How does an antibody grip a surface where acidic side chains sit beside small nonpolar ones? Carboxylates need polar partners when water is stripped from them, while alanine, valine and proline offer only shallow surfaces to rest against. This is the problem posed by a site on a bacterial response regulatory domain-containing protein, and the binder is an antibody Fv.

Target sequence: MPIVADANRPAVLRVLVYSSDSDTRRQVTMALGKHPHPDLPPFEYLEVATAPVVIEQLDAGGIDLVILDGEAAPTGGLGLAKQLKDEIASCPPILVLTARADDAWLANWSRAEAAVSHPIDPFRLTEAVTGLLRRPAA

Starting Fv: VH: EVQLQQSGAELVRAGSSVKMSCKASGYTFTRYSMNWVKQRPGQGLEWIGYITASSGYTKYNEKFKGKTTLTVDKSSSTAYMQLRSLTSEDSAVYFCARLSDEAEYGSFAYWGQGTTLTVSS VL: DISMTQGTSSLSARLGDRVTISCRASQDIDKAVNWYQQKPDGTVSLLIYYTSELESGVPSRFSGSGSGTDYSLTISTLEQEDIATYFCQQADDFPYTFGGGTKLEIK

Predicted structure:
């Protein structure tokens, strides 16, 4: 029975949101909400303001998506994304928030899987996030 | 209520090893890392490193690599720190500490009472 | 490593005084500073996190401020129970580092 896959399906998806700016973190969590797509489990958010805590949380495991603010200071999310991809063995998907719409090329440098520009558009952010989490294994 | 109960004071000879414990209660042990902090008399606090209780992954302050080994026992909700090749520089109070419930700011909201280690020659 | 410097290791003040304890980071740490109190019996507790956020249960006479490299802890009206050593700690980059501490005494 394909329901065996349901035994491995998490009851929630844990989404880490990194920014030094609490308003940015709140905009992300409000834009995505608790249940951003009917085909996904509900989201549980972990808000993080400092890079060491991001690293510690990923070391602990159990994070399904990482959203990093590229505008975070002093450690920007693009540099942190590169560090996480270099250092975390089973790094979850990373979405970066960029300063400008044409900064998406910086996601490639950082090896992030997706980018969404400020100001945060709830529709675009939700589309990008669900696109990452609904992807079949490549 | 979160509590971190550390093992008692130790008096050991230089060159030996010691293992001290930090027993956690009042929270889900596997959801947090356990951090360790050293305080020598008249000196400030030094972060030693952490161990993730879920995966056992460790991150050490480079200063303490080779000196320290962190471990956990999930079944007893206990973290351990072993110090090897003891010298007088290792005489200190050692604390275990846990990040706040909302860990977002890297602050240690919960502290053990400290374990005093005295290394004699 | 980011070094945290508390320029005053010992400070005496009178009951009711306004007391300010300084902490300087070797680089911009963007408000990622936490403050701890260590009582004479050795007990350590969190007072302030992220520069200015008051930990639950901490008296409102404690406050924190700063930006960039310069941060401070203020006790608006010093009380007897505030006899302790105060430490700042940065959480901006590994390894976490603490200031050397400021021992506060009442004269």
């Amino acid at each position: 029975m394909p329901i065996v896959a349901d035994a491995n399906r998490p009851a929630v998806l844990r989404v880490l949101v990194y920014s030094s700016d609490s308003d940015t973190r709140r905009q992300v969590t409000m834009a995505l909400g608790k249940h951003p797509h009917p085909d996904l489990p509900p989201f549980e958010y972990l808000e993080v303001a400092t890079a060491p805590v991001v690293i510690e949380q990923l070391d602990a495991g159990g994070i399904d998506l990482v959203i990093l603010d590229g505008e975070a200071a002093p450690t920007g999310g693009l540099g942190l994304a590169k560090q996480l991809k270099d250092e975390i063995a089973s790094c979850p998907p990373i979405l970066v928030l960029t300063a400008r719409a044409d900064d998406a090329w910086l996601a490639n440098w950082s090896r992030a899987e997706a980018a969404v520009s400020h100001p945060i558009d709830p529709f675009r952010l939700t589309e990008a996030v669900t696109g990452l989490l609904r992807r079949p294994a490549a | 209520e979160v509590q971190l109960q550390q093992s008692g004071a130790e008096l050991v000879r230089a060159g030996s090893s010691v293992k001290m414990s930090c027993k956690a209660s009042g929270y889900t042990f596997t959801r947090y890392s356990m951090n360790w902090v050293k305080q020598r008399p008249g000196q400030g606090l030094e972060w030693i490193g952490y161990i993730t209780a879920s995966s056992g992954y460790t991150k050490y302050n480079e200063k303490f690599k080779g000196k320290t080994t962190l471990t956990v026992d999930k079944s007893s909700s206990t973290a351990y720190m072993q110090l090897r090749s003891l010298t007088s520089e290792d005489s200190a109070v050692y604390f275990c500490a846990r990040l706040s419930d909302e860990a977002e700011y890297g602050s240690f909201a919960y502290w053990g009472q400290g374990t005093t280690l005295t290394v004699s020659s | 490593d980011i070094s945290m410097t508390q320029g005053t290791s010992s400070l005496s003040a009178r009951l009711g005084d306004r007391v300010t304890i300084s902490c300087r980071a070797s680089q911009d740490i963007d408000k990622a500073v936490n403050w701890y109190q260590q009582k004479p019996d050795g007990t350590v507790s969190l007072l302030i996190y992220y520069t200015s956020e008051l930990e639950s249960g901490v008296p409102s006479r404690f406050s924190g401020s700063g930006s960039g490299t310069d941060y401070s802890l203020t006790i608006s009206t010093l009380e007897q129970e505030d006899i302790a050593t105060y430490f700042c700690q940065q959480a901006d980059d590994f390894p976490y580092t603490f200031g050397g501490g400021t021992k506060l005494e009442i004269k």

Structures here are computed, and every verdict on binding is a prediction from scoring a modelled interface, not a measurement. Numbering is sequential along each chain and follows no antibody scheme.

At the start, heavy-chain CDR-H1 and CDR-H2 meet the target's helical E56, D59 and A60, while CDR-H3 lies along target V48 and A49 and reaches R25. The light chain covers target T50, P52, I55, A73 and P74. Each variant is built on and compared with the baseline, the best design so far.

What does heavy-chain A103E do in CDR-H3? Predicted affinity decreases. The alanine only grazes target V53 and Q57, and the glutamate variant cannot be placed reliably. An extra carboxylate may be unwelcome near an acidic site, but no contacts confirm this.

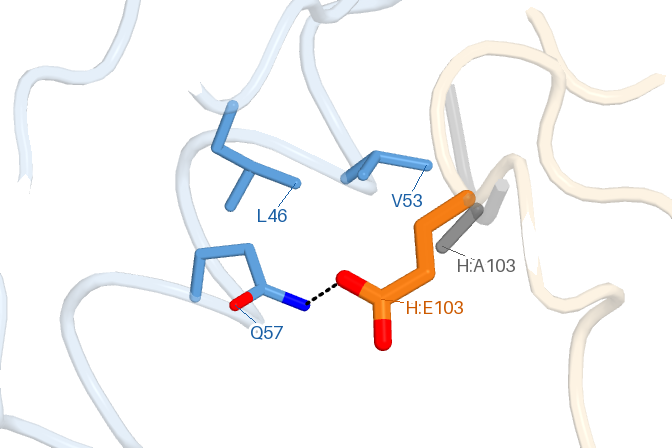
Heavy-chain A103E, with the old side chain in gray, the new one in orange, and target L46, V53 and Q57 in blue. Only one of the repeated predictions is pictured each time, with dashes for its possible hydrogen bonds; some don't hold up in repeat predictions, and the text doesn't count them.

How does heavy-chain L99Y+G106L fare in the same loop? It scores far below the baseline. Heavy-chain L99 lightly contacts target E56, and heavy-chain G106 brushes target T50 and V53. The variant yields no dependable structure. Both mutations add bulk, so crowding is plausible, though neither can be blamed alone.

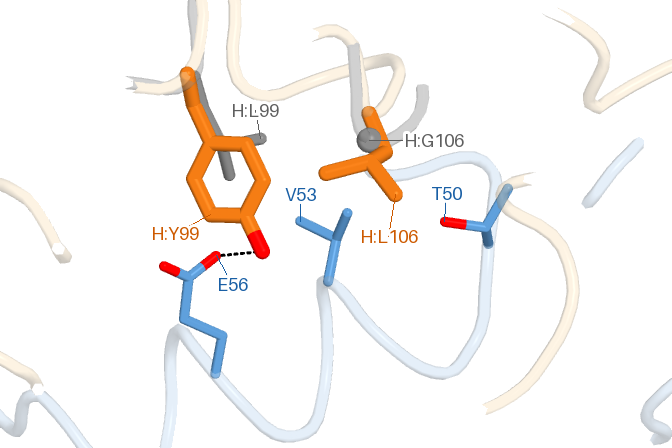
Heavy-chain L99Y+G106L beside target T50, V53 and E56.

What follows from heavy-chain T52D + light-chain D28N? The pair makes a much poorer predicted binder. Heavy-chain T52 in CDR-H2 rests against target D59 and A60, whereas light-chain D28 in CDR-L1 hardly reaches target P74. The new arrangement is uncertain. Repulsion between the added aspartate and target D59 is a reasonable suspect, but the mutations are not tested separately.

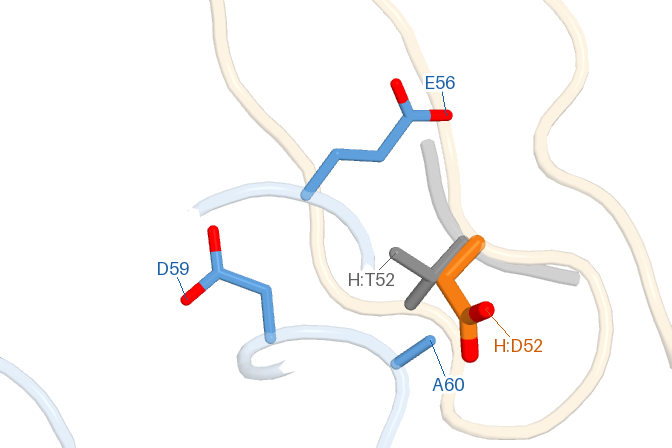
Heavy-chain T52D with target E56, D59 and A60.

How does the design respond to light-chain Y96H in CDR-L3? Predicted affinity is about unchanged, and the baseline keeps tyrosine. That ring lies against target P52, which histidine only skims. A smaller ring apparently serves about as well.

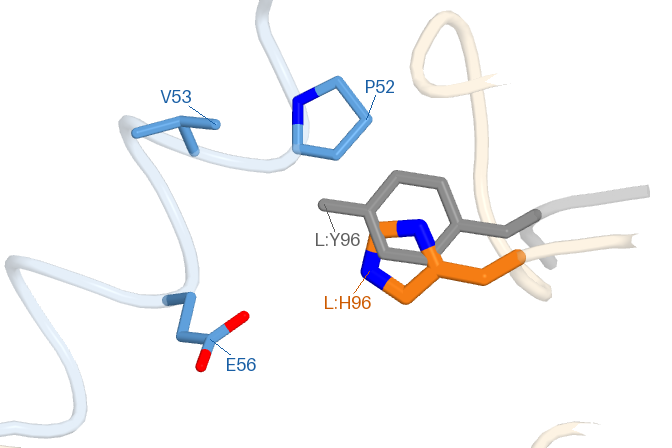
Light-chain Y96H near target P52, V53 and E56.

What is the effect of heavy-chain Y57N in CDR-H2? Predicted affinity increases, and the mutation joins the baseline. Tyrosine simply leans on target D59. Asparagine keeps that contact and adds a hydrogen bond to the same residue's backbone, a good use for a short, neutral amide. This gain seems to outweigh the loss of a hydrogen bond between the light-chain A91 backbone and target T50.

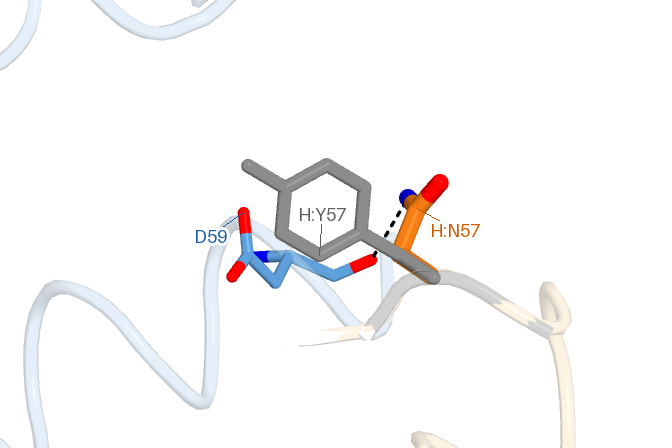
Heavy-chain Y57N next to target D59.

Where does heavy-chain S55T + light-chain D93T land? It scores above the baseline, and both mutations carry forward. In CDR-H2, heavy-chain T55 preserves serine's hydrogen bond to the target D59 backbone and now also nestles against target A60, presumably through its extra methyl group. In CDR-L3, light-chain residue 93 grazes target P52 before and after. The added packing may help, as may removing a negative charge, and the credit cannot be divided.

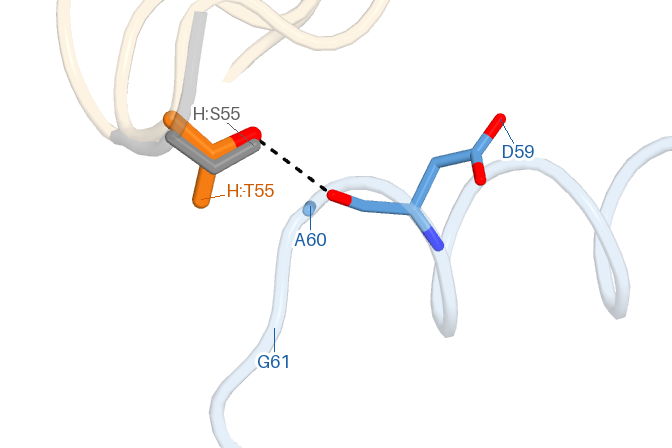
Heavy-chain S55T with target D59, A60 and G61.

What happens with heavy-chain Y50D in CDR-H2? By the model, this variant is far less likely to bind. The tyrosine lies against target E56 and hydrogen-bonds to target D59. No trustworthy geometry emerges for aspartate, but it would remove the ring and bring a negative charge toward two acidic residues.

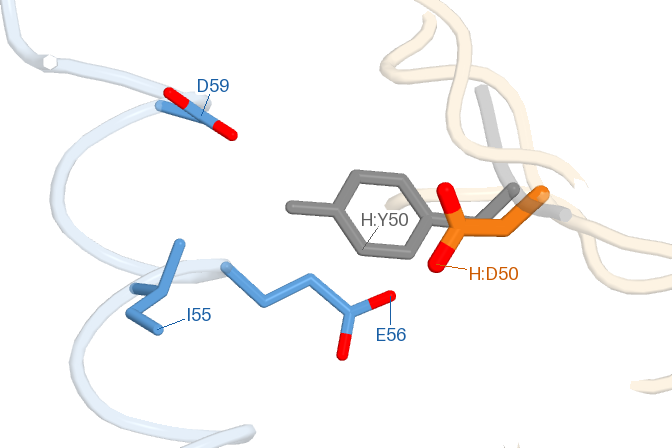
Heavy-chain Y50D with target I55, E56 and D59.

How does light-chain Y96S compare? Predicted affinity decreases sharply. Tyrosine's contact with target P52 disappears, and serine finds no lasting partner. Since histidine is tolerated, the position appears to need the bulk of a ring more than tyrosine itself.

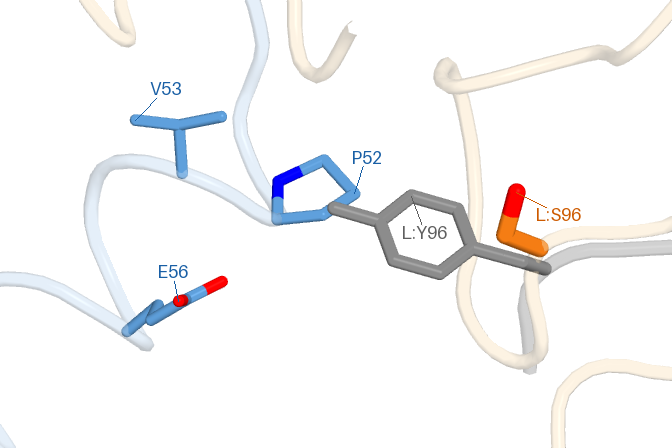
Light-chain Y96S near target P52, V53 and E56.

What does heavy-chain E104P do in CDR-H3? It scores about level with the baseline and is not kept. In this baseline, the glutamate rests on target V48 and forms a backbone-to-backbone hydrogen bond with target A49. Proline retains both. It has no amide hydrogen to donate, but its carbonyl can still accept a hydrogen bond.

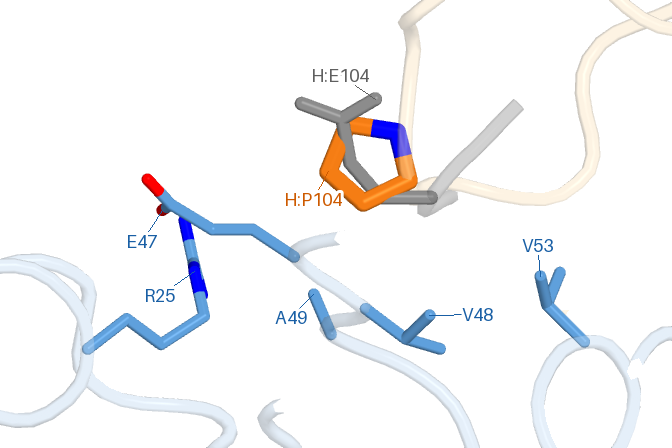
Heavy-chain E104P with target R25, E47, V48, A49 and V53.

And heavy-chain E104Y? The variant is about as likely to bind, by the model, so glutamate stays. Side-chain contact shifts from target V48 to E47, while the backbone bond to target A49 persists. Three very different residues fare alike, suggesting that the main chain does most of the work here.

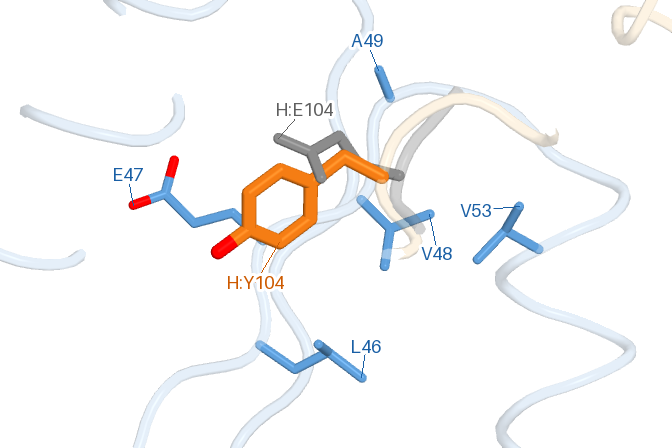
Heavy-chain E104Y with target L46, E47, V48, A49 and V53.

What comes of heavy-chain Y50F? It is a far poorer predicted binder. Phenylalanine still lies against target E56 but has no hydroxyl to offer target D59. Nearby, heavy-chain T55 loses its packing against target A60, and heavy-chain N57 loses its bond to the target D59 backbone. One hydroxyl thus appears to help seat much of CDR-H2.

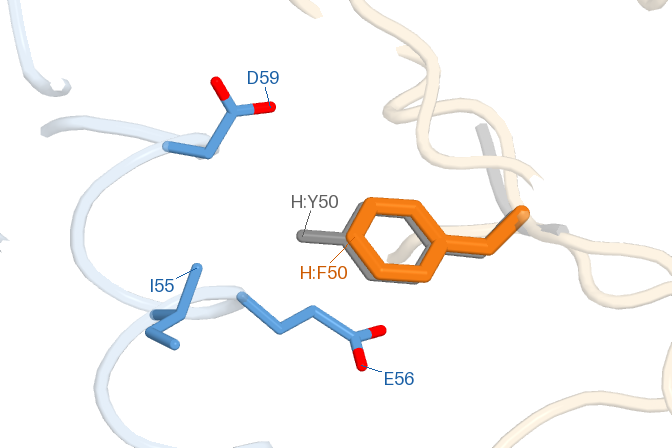
Heavy-chain Y50F with target I55, E56 and D59.

How does heavy-chain Y50R fare? It scores far below the baseline. Arginine might seem a natural partner for target E56 and D59, the residues tyrosine engages, yet the model finds no reliable placement. Complementary charge apparently cannot replace the geometry of a rigid ring tipped with a hydroxyl.

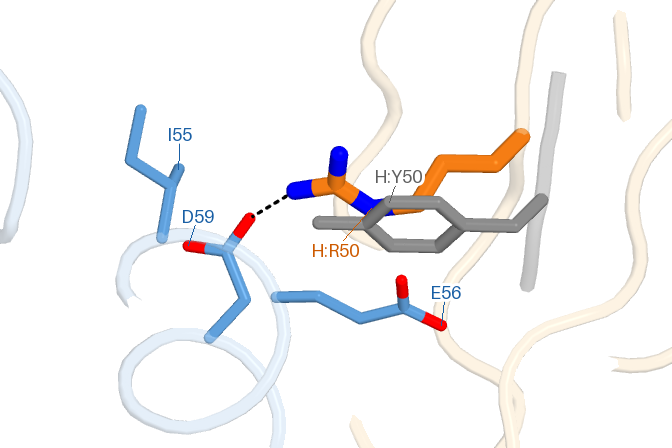
Heavy-chain Y50R with target I55, E56 and D59.

What is the result of heavy-chain S54W + light-chain A91F? Predicted affinity decreases greatly. In CDR-H2, serine's hydrogen bond to the target A60 backbone gives way to a glancing tryptophan contact, and heavy-chain T55 also loses its packing there. In CDR-L3, alanine only brushes target T50 and P52, whereas phenylalanine presses against T50 and bonds to it through its own backbone. The heavy-chain losses probably outweigh the light-chain gains, although neither mutation is isolated.

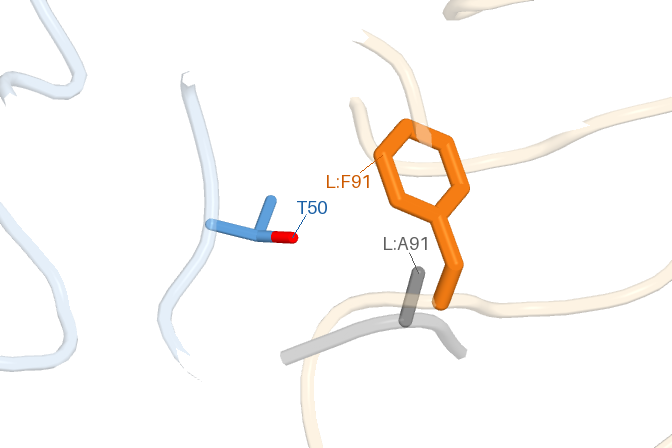
Light-chain A91F beside target T50.

What about heavy-chain R31K+G106D? This variant is a better predicted binder and becomes the baseline. Heavy-chain residue 31 in CDR-H1 has no stable target contact either way. In CDR-H3, where glycine merely skims target T50 and V53, aspartate fits against both and hydrogen-bonds to T50.

Other contacts move too. Heavy-chain Y50, A103 and E104 gain packing against target D59, L46 and R25, respectively, while heavy-chain E104 leaves target V48 and light-chain Y50 loses a bond to the target S20 backbone. The aspartate is the likelier contributor, perhaps because its carboxylate finds a neutral polar partner, but it is never tested alone.

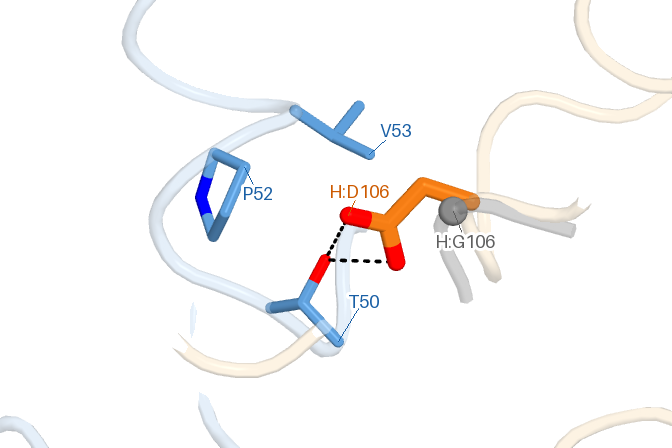
Heavy-chain G106D with target T50, P52 and V53.

How does light-chain D92A in CDR-L3 affect the design? By the model it is more likely to bind, and alanine is carried forward. Both residues sit against target P74, so the contacts do not explain the gain. A methyl group may simply be cheaper than a carboxylate to bury beside proline.

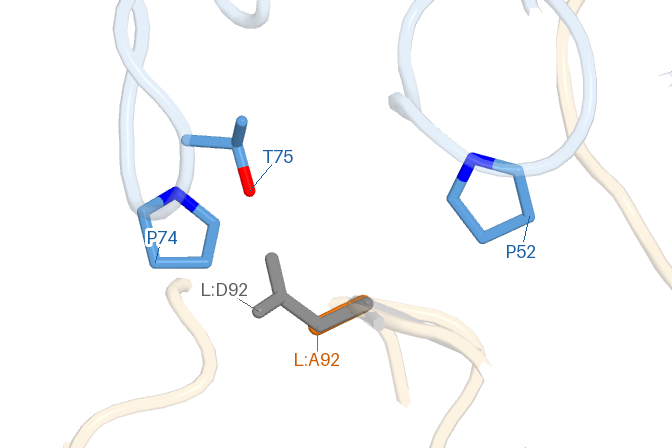
Light-chain D92A with target P52, P74 and T75.

Where does heavy-chain Y50F+D106S stand? It scores far below the baseline. Phenylalanine keeps contact with target E56 but gives up both the hydrogen bond and the packing at target D59. Serine only grazes target T50 and V53, without aspartate's hydrogen bond. Heavy-chain Y50F alone is very costly on an earlier baseline, so serine's share is unknown.

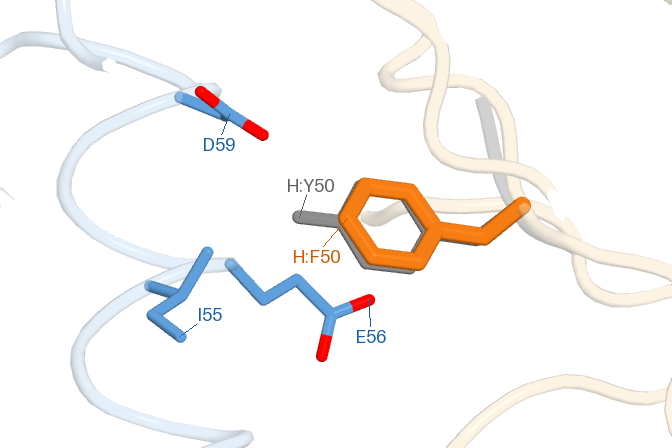
Heavy-chain Y50F beside target I55, E56 and D59.

What does light-chain A92Y do? Predicted affinity decreases steeply, and alanine stays. Tyrosine contacts target P74 as alanine does, but light-chain D30 loses its contact with target A73. The large ring may disturb how neighbouring CDR-L1 meets this target loop.

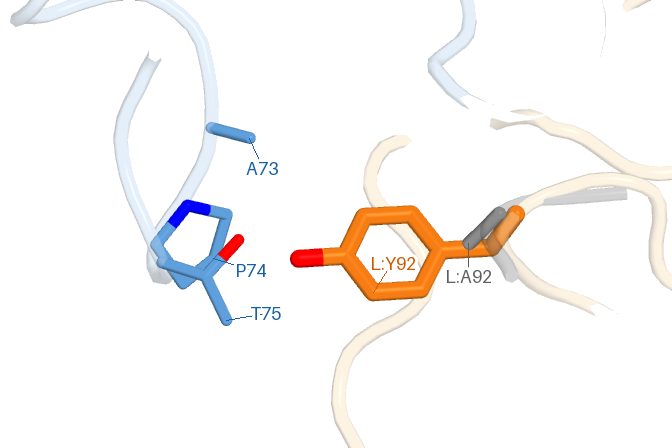
Light-chain A92Y with target A73, P74 and T75.

The best design overall carries heavy-chain R31K+S55T+Y57N+G106D and light-chain D92A+D93T. It is a far better predicted binder than the starting Fv, and its interface is modelled with confidence.

Final Fv: VH: EVQLQQSGAELVRAGSSVKMSCKASGYTFTKYSMNWVKQRPGQGLEWIGYITASTGNTKYNEKFKGKTTLTVDKSSSTAYMQLRSLTSEDSAVYFCARLSDEAEYDSFAYWGQGTTLTVSS VL: DISMTQGTSSLSARLGDRVTISCRASQDIDKAVNWYQQKPDGTVSLLIYYTSELESGVPSRFSGSGSGTDYSLTISTLEQEDIATYFCQQAATFPYTFGGGTKLEIK

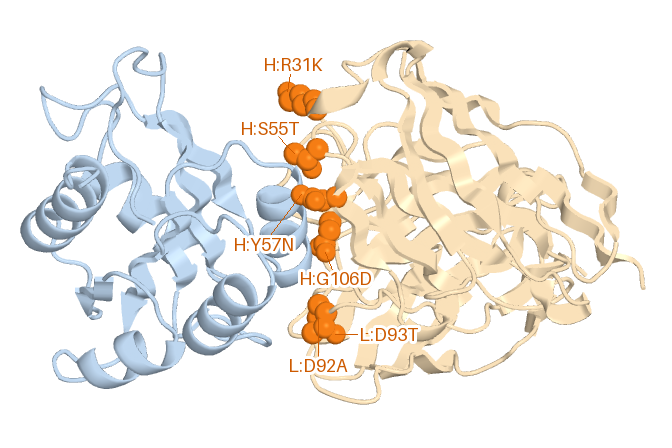
The final complex, with the target in pale blue, the binder in pale orange, and side chains that differ from the start as orange spheres.

What, then, does this target want from a binder? Around target E56, D59 and A60, the predictions favor neutral hydrogen-bonding side chains. Tyrosine at heavy-chain 50 is the clearest requirement, supported by compact polar residues at heavy-chain S33, T52, S54, T55 and N57. In CDR-H3, they favor a backbone bond from heavy-chain 104 to target A49, with latitude in the side chain, and probably aspartate at heavy-chain 106 to engage target T50. The final model also has salt bridges from heavy-chain K59 to target E87 and from heavy-chain E104 to target R25, though no variant establishes their worth.

At the target's prolines, the predictions favor a ring at light-chain 96, joining light-chain F94 against target P52, and a small nonpolar residue at light-chain 92 against target P74. They argue against losing the heavy-chain Y50 hydroxyl, shrinking light-chain 96 to serine, placing a large ring at light-chain 92, or adding acid at heavy-chain 50 or 103. On the weaker evidence of paired mutations, they also discourage acid at heavy-chain 52 and bulky replacements at heavy-chain 54, 99 and 106.